# Tuning a minibinder against a DUF302 domain-containing protein

The target is a bacterial DUF302 domain-containing protein: MRHWLLSIFALVLFIPAAHAADNGLVTIKSAHSVPVTINRLEAMLRKKGMTIFARVDHQRGAKKVKLSLRPTTLLIFGNPRLGTPLMQCKQTVGIDLPQKILAWEDAKGQVWLTYNDPQYLAERHGLGTCGAAVVRKMSMALHHFAEAAAGH

The starting design is a 72-residue minibinder: SKAVEAEFLRLYAQVEAAAAKLSPAQKEKFHRMAMRYMPKAPLDSPDFVTKDDAAFLRKLLEEMQRDLAASQ

Predicted complex (target, then binder):
Amino acid sequence: MRHWLLSIFALVLFIPAAHAADNGLVTIKSAHSVPVTINRLEAMLRKKGMTIFARVDHQRGAKKVKLSLRPTTLLIFGNPRLGTPLMQCKQTVGIDLPQKILAWEDAKGQVWLTYNDPQYLAERHGLGTCGAAVVRKMSMALHHFAEAAAGH
Amino acid sequence: SKAVEAEFLRLYAQVEAAAAKLSPAQKEKFHRMAMRYMPKAPLDSPDFVTKDDAAFLRKLLEEMQRDLAASQ
Repeated sequence: MRHWLLSIFALVLFIPAAHAADNGLVTIKSAHSVPVTINRLEAMLRKKGMTIFARVDHQRGAKKVKLSLRPTTLLIFGNPRLGTPLMQCKQTVGIDLPQKILAWEDAKGQVWLTYNDPQYLAERHGLGTCGAAVVRKMSMALHHFAEAAAGH
Repeated sequence: SKAVEAEFLRLYAQVEAAAAKLSPAQKEKFHRMAMRYMPKAPLDSPDFVTKDDAAFLRKLLEEMQRDLAASQ
């Protein structure tokens, strides 16, 4: 039990990049409901100068087609000062931008946040050392916002 | 600036190397310290990576090295 928790911490100074699953997803627990988690995240992002491009309520979408889905909401945010340097390295990175964080509730009622690890995206698009400082700072920022929105 | 970015990257690598040597309790301490970091400048300022970011990493590294030395 303690061994599992230490493994999660052991990977991380700022970002559990090695703890990101092999598919590049970083997931943390939230102490709040999905709507509260997303509202907290949005407020902090706006305070720090991010544009909120979209909030996608997947549960509402499912309901419209008479399917059930536990609460699942995606927040899409960013600004061109962050995204443009990475796309200048490799334009294809734009398929994964703007950044986004998903808040979702599992079958046991636990709420999670999930986001793409920027280091994984840099590797996916073959950025090498291009934009490395931006990628690392973006990783620090996403982790901070996710943890704070989660109530940590 | 390119100089600030280079310094940030250098410190980031040293922090990662130091973190690999930490005990589980030390990793928890420094993880919490890193989670509380909030840069003063807005994220949309002209330079995304700032001198404050580098200064934070320098402070973090110094404290890690101190704790590692005390563990001898």

All structures here are computed, so every effect on binding is a prediction rather than a measurement.

## The binder's helices and connecting loop

Do H31F and D53W together reduce the binder's affinity for the target? Yes, predicted affinity falls sharply. In the starting design, H31 on helix 2 rests against the target's H143, and D53 on helix 3 forms a salt bridge with the target's K137. Tryptophan cannot supply that negative charge, but the mutant has no reliably modelled pose, so neither change can be singled out. The starting design stays.

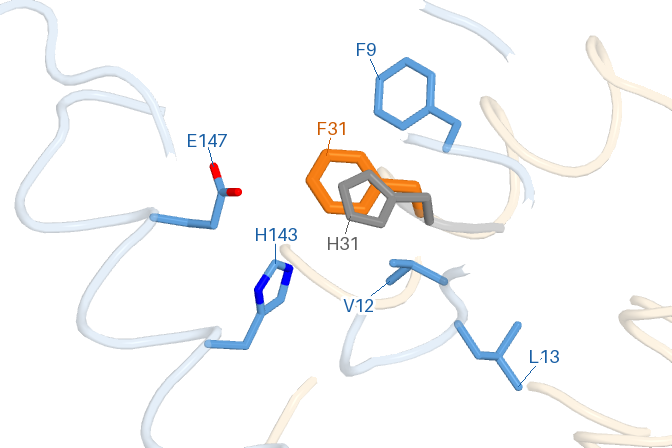
H31F overlaid on the earlier design's pose, with the old side chain in gray, the new one in orange, and target residues including H143 and E147 in blue. Each close-up shows one of several predicted models, with close polar atoms joined by dashes; the discussion ignores those that don't recur across predictions.

Is P46K likely to strengthen binding? Yes, likely by a wide margin. This loop position only grazes the target's R81 as either proline or lysine, so its own contacts do not explain the gain. Removing a rigid proline may let the loop and helix 2 settle differently. The binder's M38 trades target K48 for M140 and A141, and its H31 gains a hydrogen bond to target H143, although its M35 and Y37 give up some contact. P46K is carried forward.

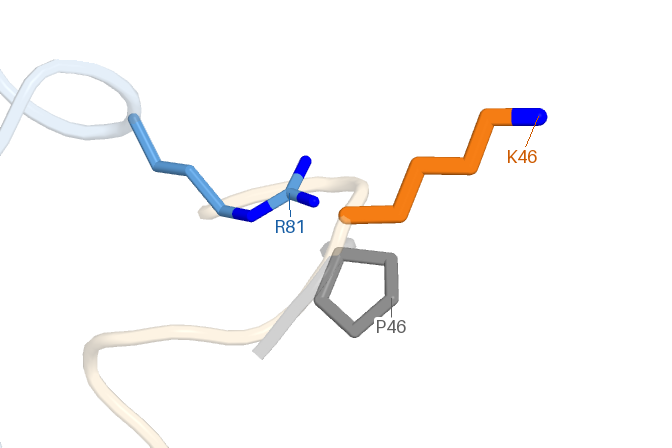
P46K beside the target's R81.

Is the mutant with F30M and H31D expected to keep, gain or lose binding? It is likely to lose a great deal. M30 drops the faint contact F30 has with target L13. D31 hydrogen-bonds to target H143 and H144 but lies near the like-charged E147. The pose shifts, separating binder M35 from target E147 and binder M38 from target M140. That rearrangement may be the cost, and either change could drive it.

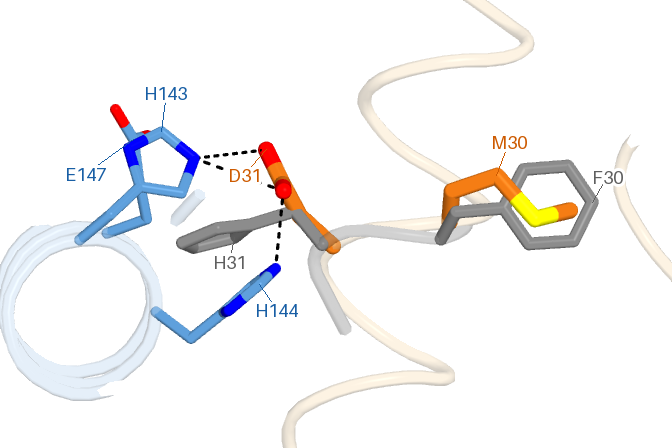
H31D and F30M with the target's H143, H144 and E147, the old binder overlaid on the new pose.

Does M35F make a better, worse or equivalent binder? A much worse one, according to the prediction. Methionine on helix 2 lies against target H144 and E147, whereas phenylalanine meets H144 and A148. Hydrogen bonds to target H143 and K48 disappear, though one to R81 appears. A rigid ring may fit this surface less comfortably than a flexible chain.

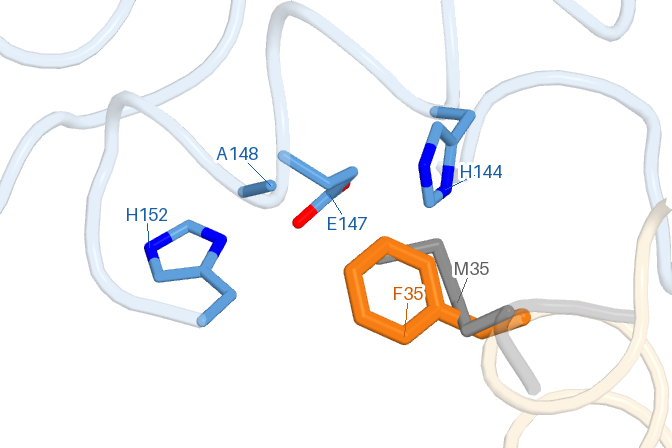
M35F among the target's H144, E147, A148 and H152.

How does F8Y with L43W rate for binding? Very harmful, most likely. In the loop, W43 reaches the same target residues as leucine: K48, M50, A141 and F145. On helix 1, Y8 keeps target A133 and K137 but loses R136 and M140. The added hydroxyl or the bulkier tryptophan could be disturbing a close fit, and this pair cannot tell us which.

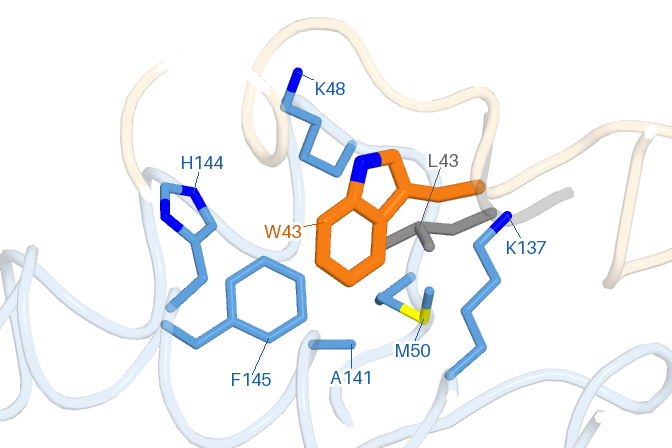
L43W with target residues including K48, M50, A141 and F145.

Do H31D and P39A reduce affinity? No, predicted affinity increases. D31 keeps the hydrogen bond to target H143 and now leans on F14 rather than P16 and H143. A39 gives up proline's contact with target H144 but preserves the backbone hydrogen bond to target K48, which the binder's M38 backbone now also engages. Losing the proline may help this end of helix 2 present its backbone, although neither change is tested alone here. Both join P46K in the best design so far.

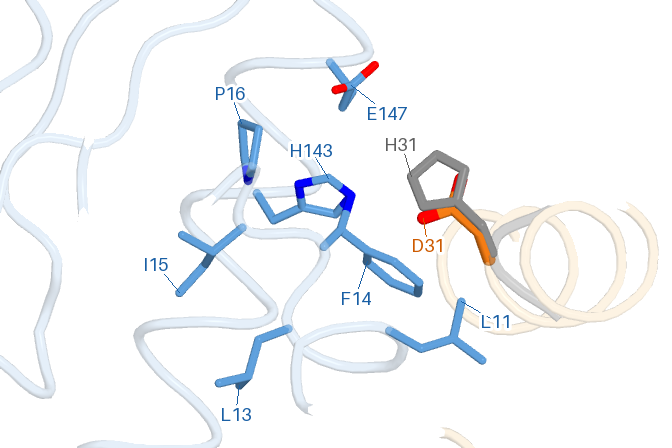
H31D near target residues including F14, P16, H143 and E147.

## Aromatic side chains and the face of helix 2

Is Y12H with F48K likely to strengthen binding? No, it probably weakens it severely. The binder's F48 nestles among target L82, V134, K137 and M138, a largely hydrophobic patch. Lysine keeps the backbone hydrogen bond to K137 and touches P85 and V134, but loses L82 and M138. On helix 1, H12 retains target R136 and loses M140. Both changes strip away nonpolar contact, a plausible reason for the decline.

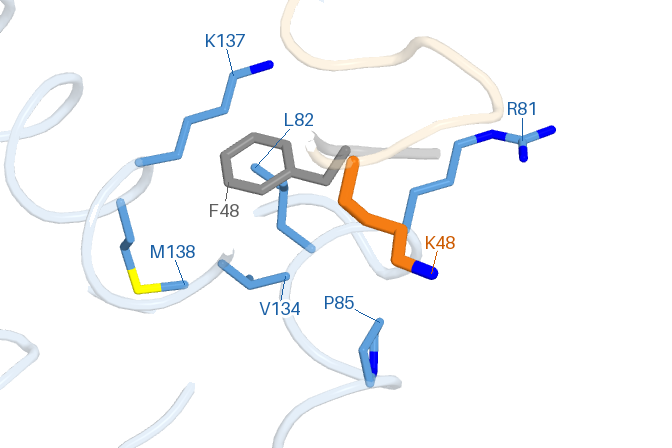
The binder's F48K change with target residues including L82, P85, V134, K137 and M138.

Should we expect E16Q with M35L to keep, gain or lose binding? It is likely to keep it. E16 has no lasting contact, and Q16 only brushes target F14, I15, P16 and R136. L35 preserves methionine's contacts with target H144 and E147 and adds H143, so leucine appears to be an adequate substitute. Neither change is adopted.

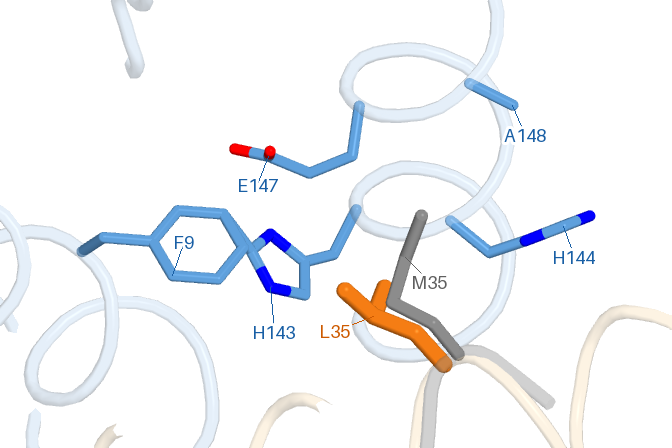
M35L with target residues including H143, H144 and E147.

Is the binder with D31H and A39E better, worse or equivalent? It is predicted to be about equivalent. Histidine, like aspartate, hydrogen-bonds to target H143. E39 keeps the backbone hydrogen bond to target K48 and adds one to H144. Because these bonds involve backbone, the side chain at binder position 39 may matter little. D31 and A39 stay.

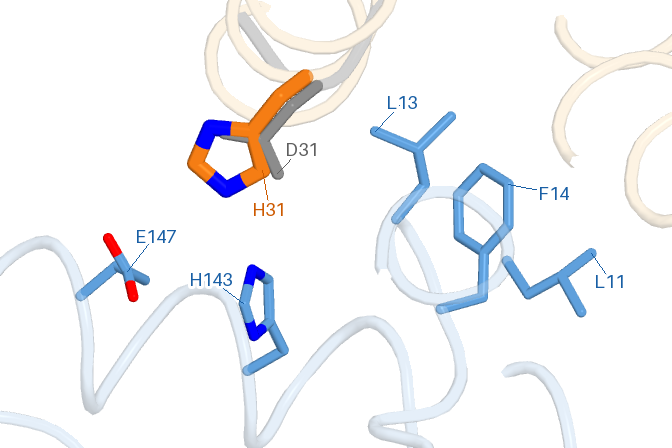
D31H near the target's L11, L13, F14, H143 and E147.

How should we rate F8W with A20G? Most likely very harmful to binding. W8 reaches target M140 but lets go of K137, while binder Y12 loses its own contact with M140 and binder D31 loses its hydrogen bond to target H143. The larger ring may displace its neighbour. Binder position 20 makes no stable target contact either way, but glycine could destabilize helix 1.

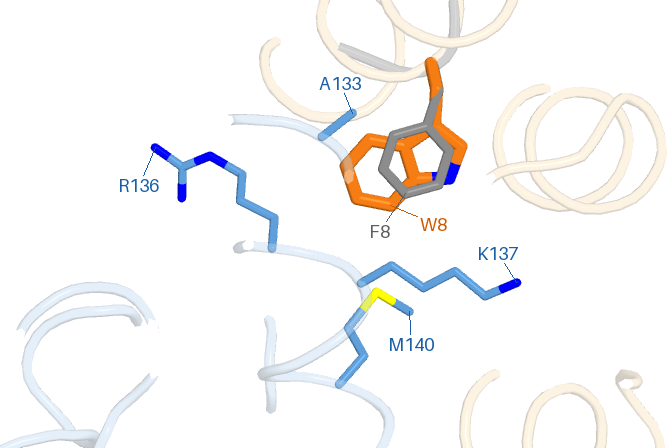
F8W against the target's A133, R136, K137 and M140.

Does M35L alone reduce affinity? No, modelled affinity seems steady. Leucine again holds target H144 and E147 and adds H143, without earning a place in the design. Set beside M35F, this suggests that the site accepts a medium-sized nonpolar chain more readily than an aromatic ring.

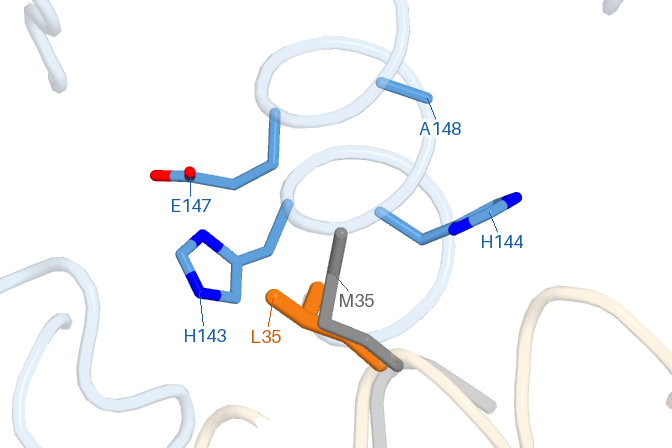
M35L beside the target's H143, H144, E147 and A148.

## Around the target's charged residues

Is S45K likely to strengthen binding? No, it is probably neutral. Serine and lysine both make only glancing contact with target R81. This loop side chain seems too peripheral for the added charge to matter, and S45 stays.

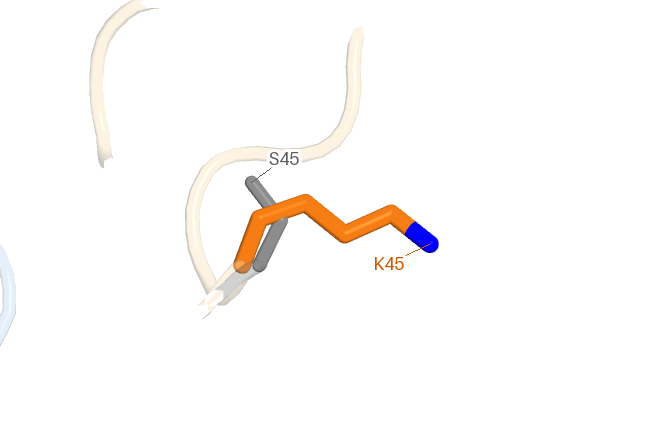
S45K, with no target residue near enough to draw.

Is Y12E expected to keep, gain or lose binding? A large loss is likely. Tyrosine lies against both R136 and M140 of the target. Glutamate forms a salt bridge with R136 but no longer touches M140. As the only change, it suggests that an ion pair cannot make up for the ring's broad packing surface.

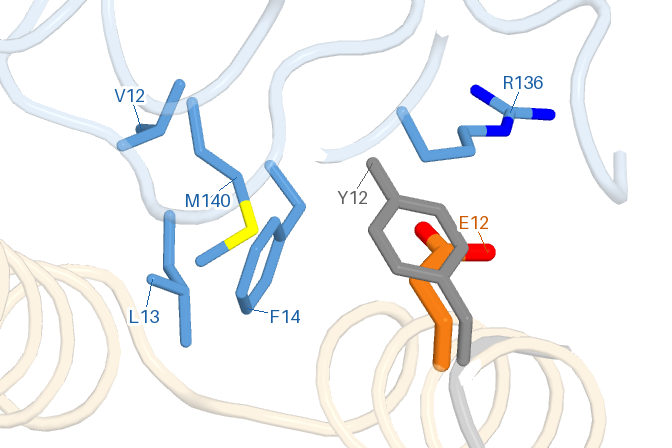
Y12E with target residues including F14, R136 and M140.

Do F30L and L57E give a better, worse or equivalent binder? The prediction is a far worse one. L30 loses a light touch on target F14. E57 on helix 3 forms a salt bridge with target R136, where leucine has no persistent target contact. The pose shifts, parting binder F8 from target K137 and binder Y12 from target M140. The original hydrophobic residues may support the binder's own fold, though their roles are not separated here.

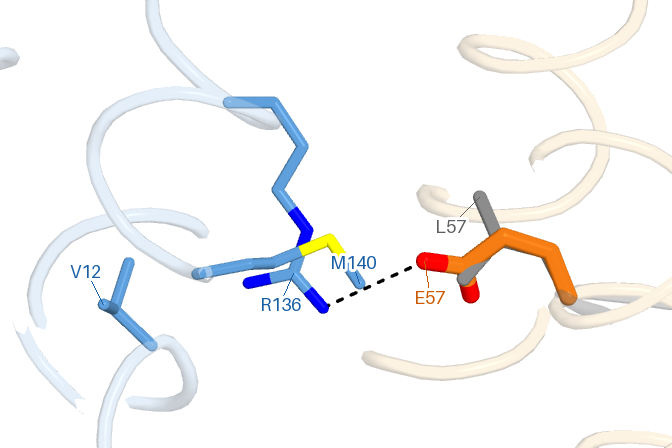
L57E near the target's V12, R136 and M140.

How does D31K with M35L rate for binding? Neutral, most likely. K31 replaces the hydrogen bond to target H143 with packing there and a salt bridge to E147, while L35 behaves as before. The binder gains contacts with target V12, L13 and F14, but its D44 loses a backbone hydrogen bond to target R81. These effects may cancel, and the pair is not kept.

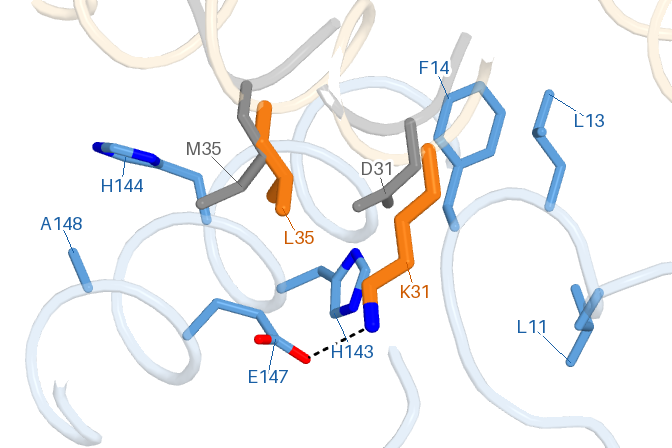
D31K and M35L with target residues including H143, H144 and E147.

Does D31H by itself reduce affinity? No, computed affinity is about unchanged. Histidine still touches target F14, but hydrogen-bonds to E147 and the L13 backbone instead of H143. Binder position 31 seems to have several workable polar arrangements. D31 stays, though this neutral reversal points to P39A as the likelier source of their earlier joint gain.

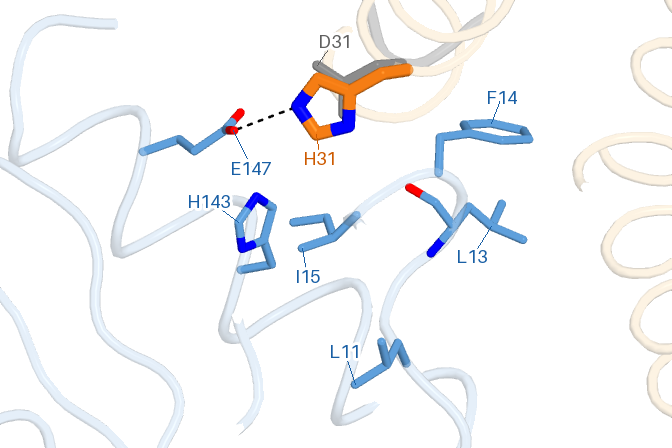
D31H with target residues including L13, F14, H143 and E147.

Is A39S likely to strengthen binding? No, it probably makes little difference. Serine makes the same backbone hydrogen bond to target K48 as alanine, an interaction that needs no side-chain hydroxyl. A39 remains in the best design so far.

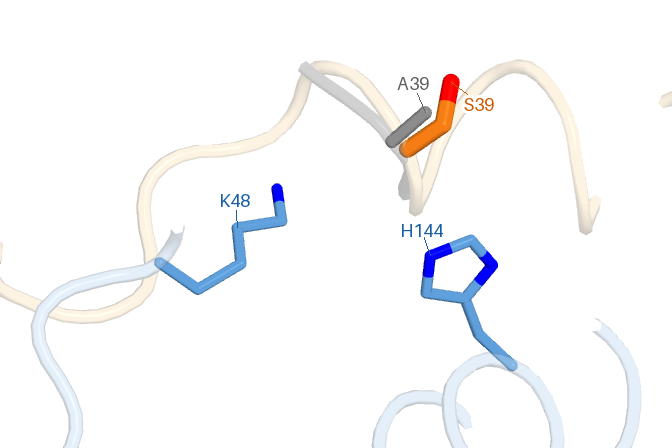
A39S beside the target's K48 and H144.

Would V49L with D53E be expected to keep, gain or lose binding? It is likely to lose heavily. The loop's V49 touches target A133, V134 and K137, whereas leucine reaches only A133. E53 preserves the salt bridge to K137. Nearby, binder L43 loses target M50 and binder F48 loses target M138. Both changes lengthen a side chain, and either might nudge the loop out of place.

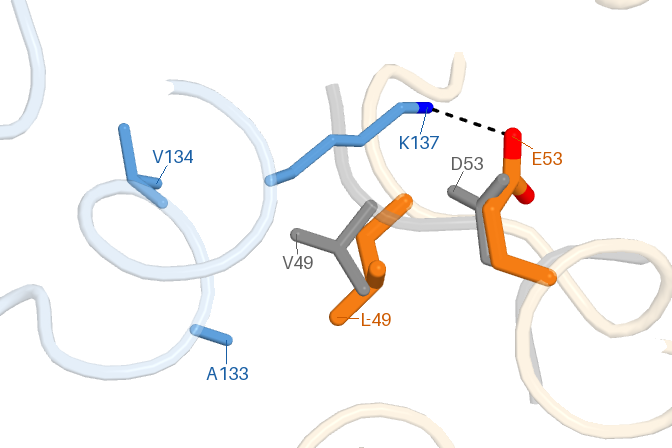
V49L and D53E against the target's A133, V134 and K137.

## The whole interface

The best design overall carries H31D, P39A and P46K. It has a confidently modelled interface and is predicted to bind far better than the start.

Its sequence is: SKAVEAEFLRLYAQVEAAAAKLSPAQKEKFDRMAMRYMAKAPLDSKDFVTKDDAAFLRKLLEEMQRDLAASQ

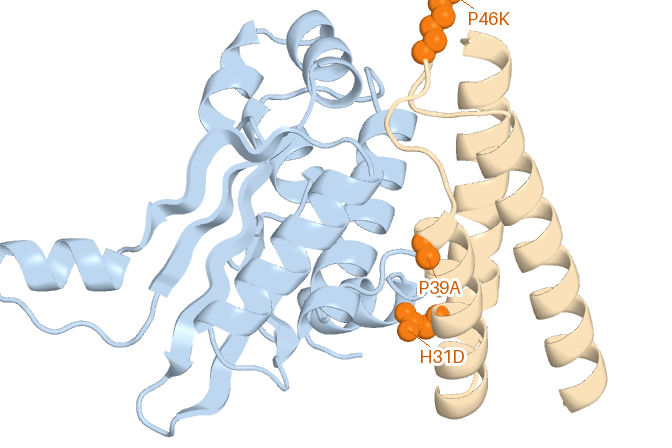
The final complex, with the target in pale blue, the binder in pale orange, and side chains that differ from the start as orange spheres.

The predictions favor closely fitted hydrophobic side chains against the target's helices. On binder helix 1, that means phenylalanine at 8 and tyrosine at 12, covering target A133, R136, K137 and M140. In the binder's loop, L43 meets target M50 and F145, F48 meets target L82 and M138, and V49 meets target V134. Binder D53 supplies a negative charge for target K137. Of these positions, only 12 is changed alone, so the other preferences are less certain.

On binder helix 2, the predictions favor methionine or leucine at 35, with M38 lying against target M140, A141 and H144. Position 31 accepts aspartate, histidine or lysine in the final setting. Position 39 accepts alanine, serine or glutamate, each keeping a backbone bond to target K48. Lysine is strongly favored over proline at binder position 46, and replacing proline at 39 probably helps too.

The predictions argue against phenylalanine at binder position 35 and, more tentatively, against enlarging side chains that already fit or putting charges in place of hydrophobic residues at 48 and 57. Above all, they favor preserving packing over adding a salt bridge at its expense, as Y12E shows.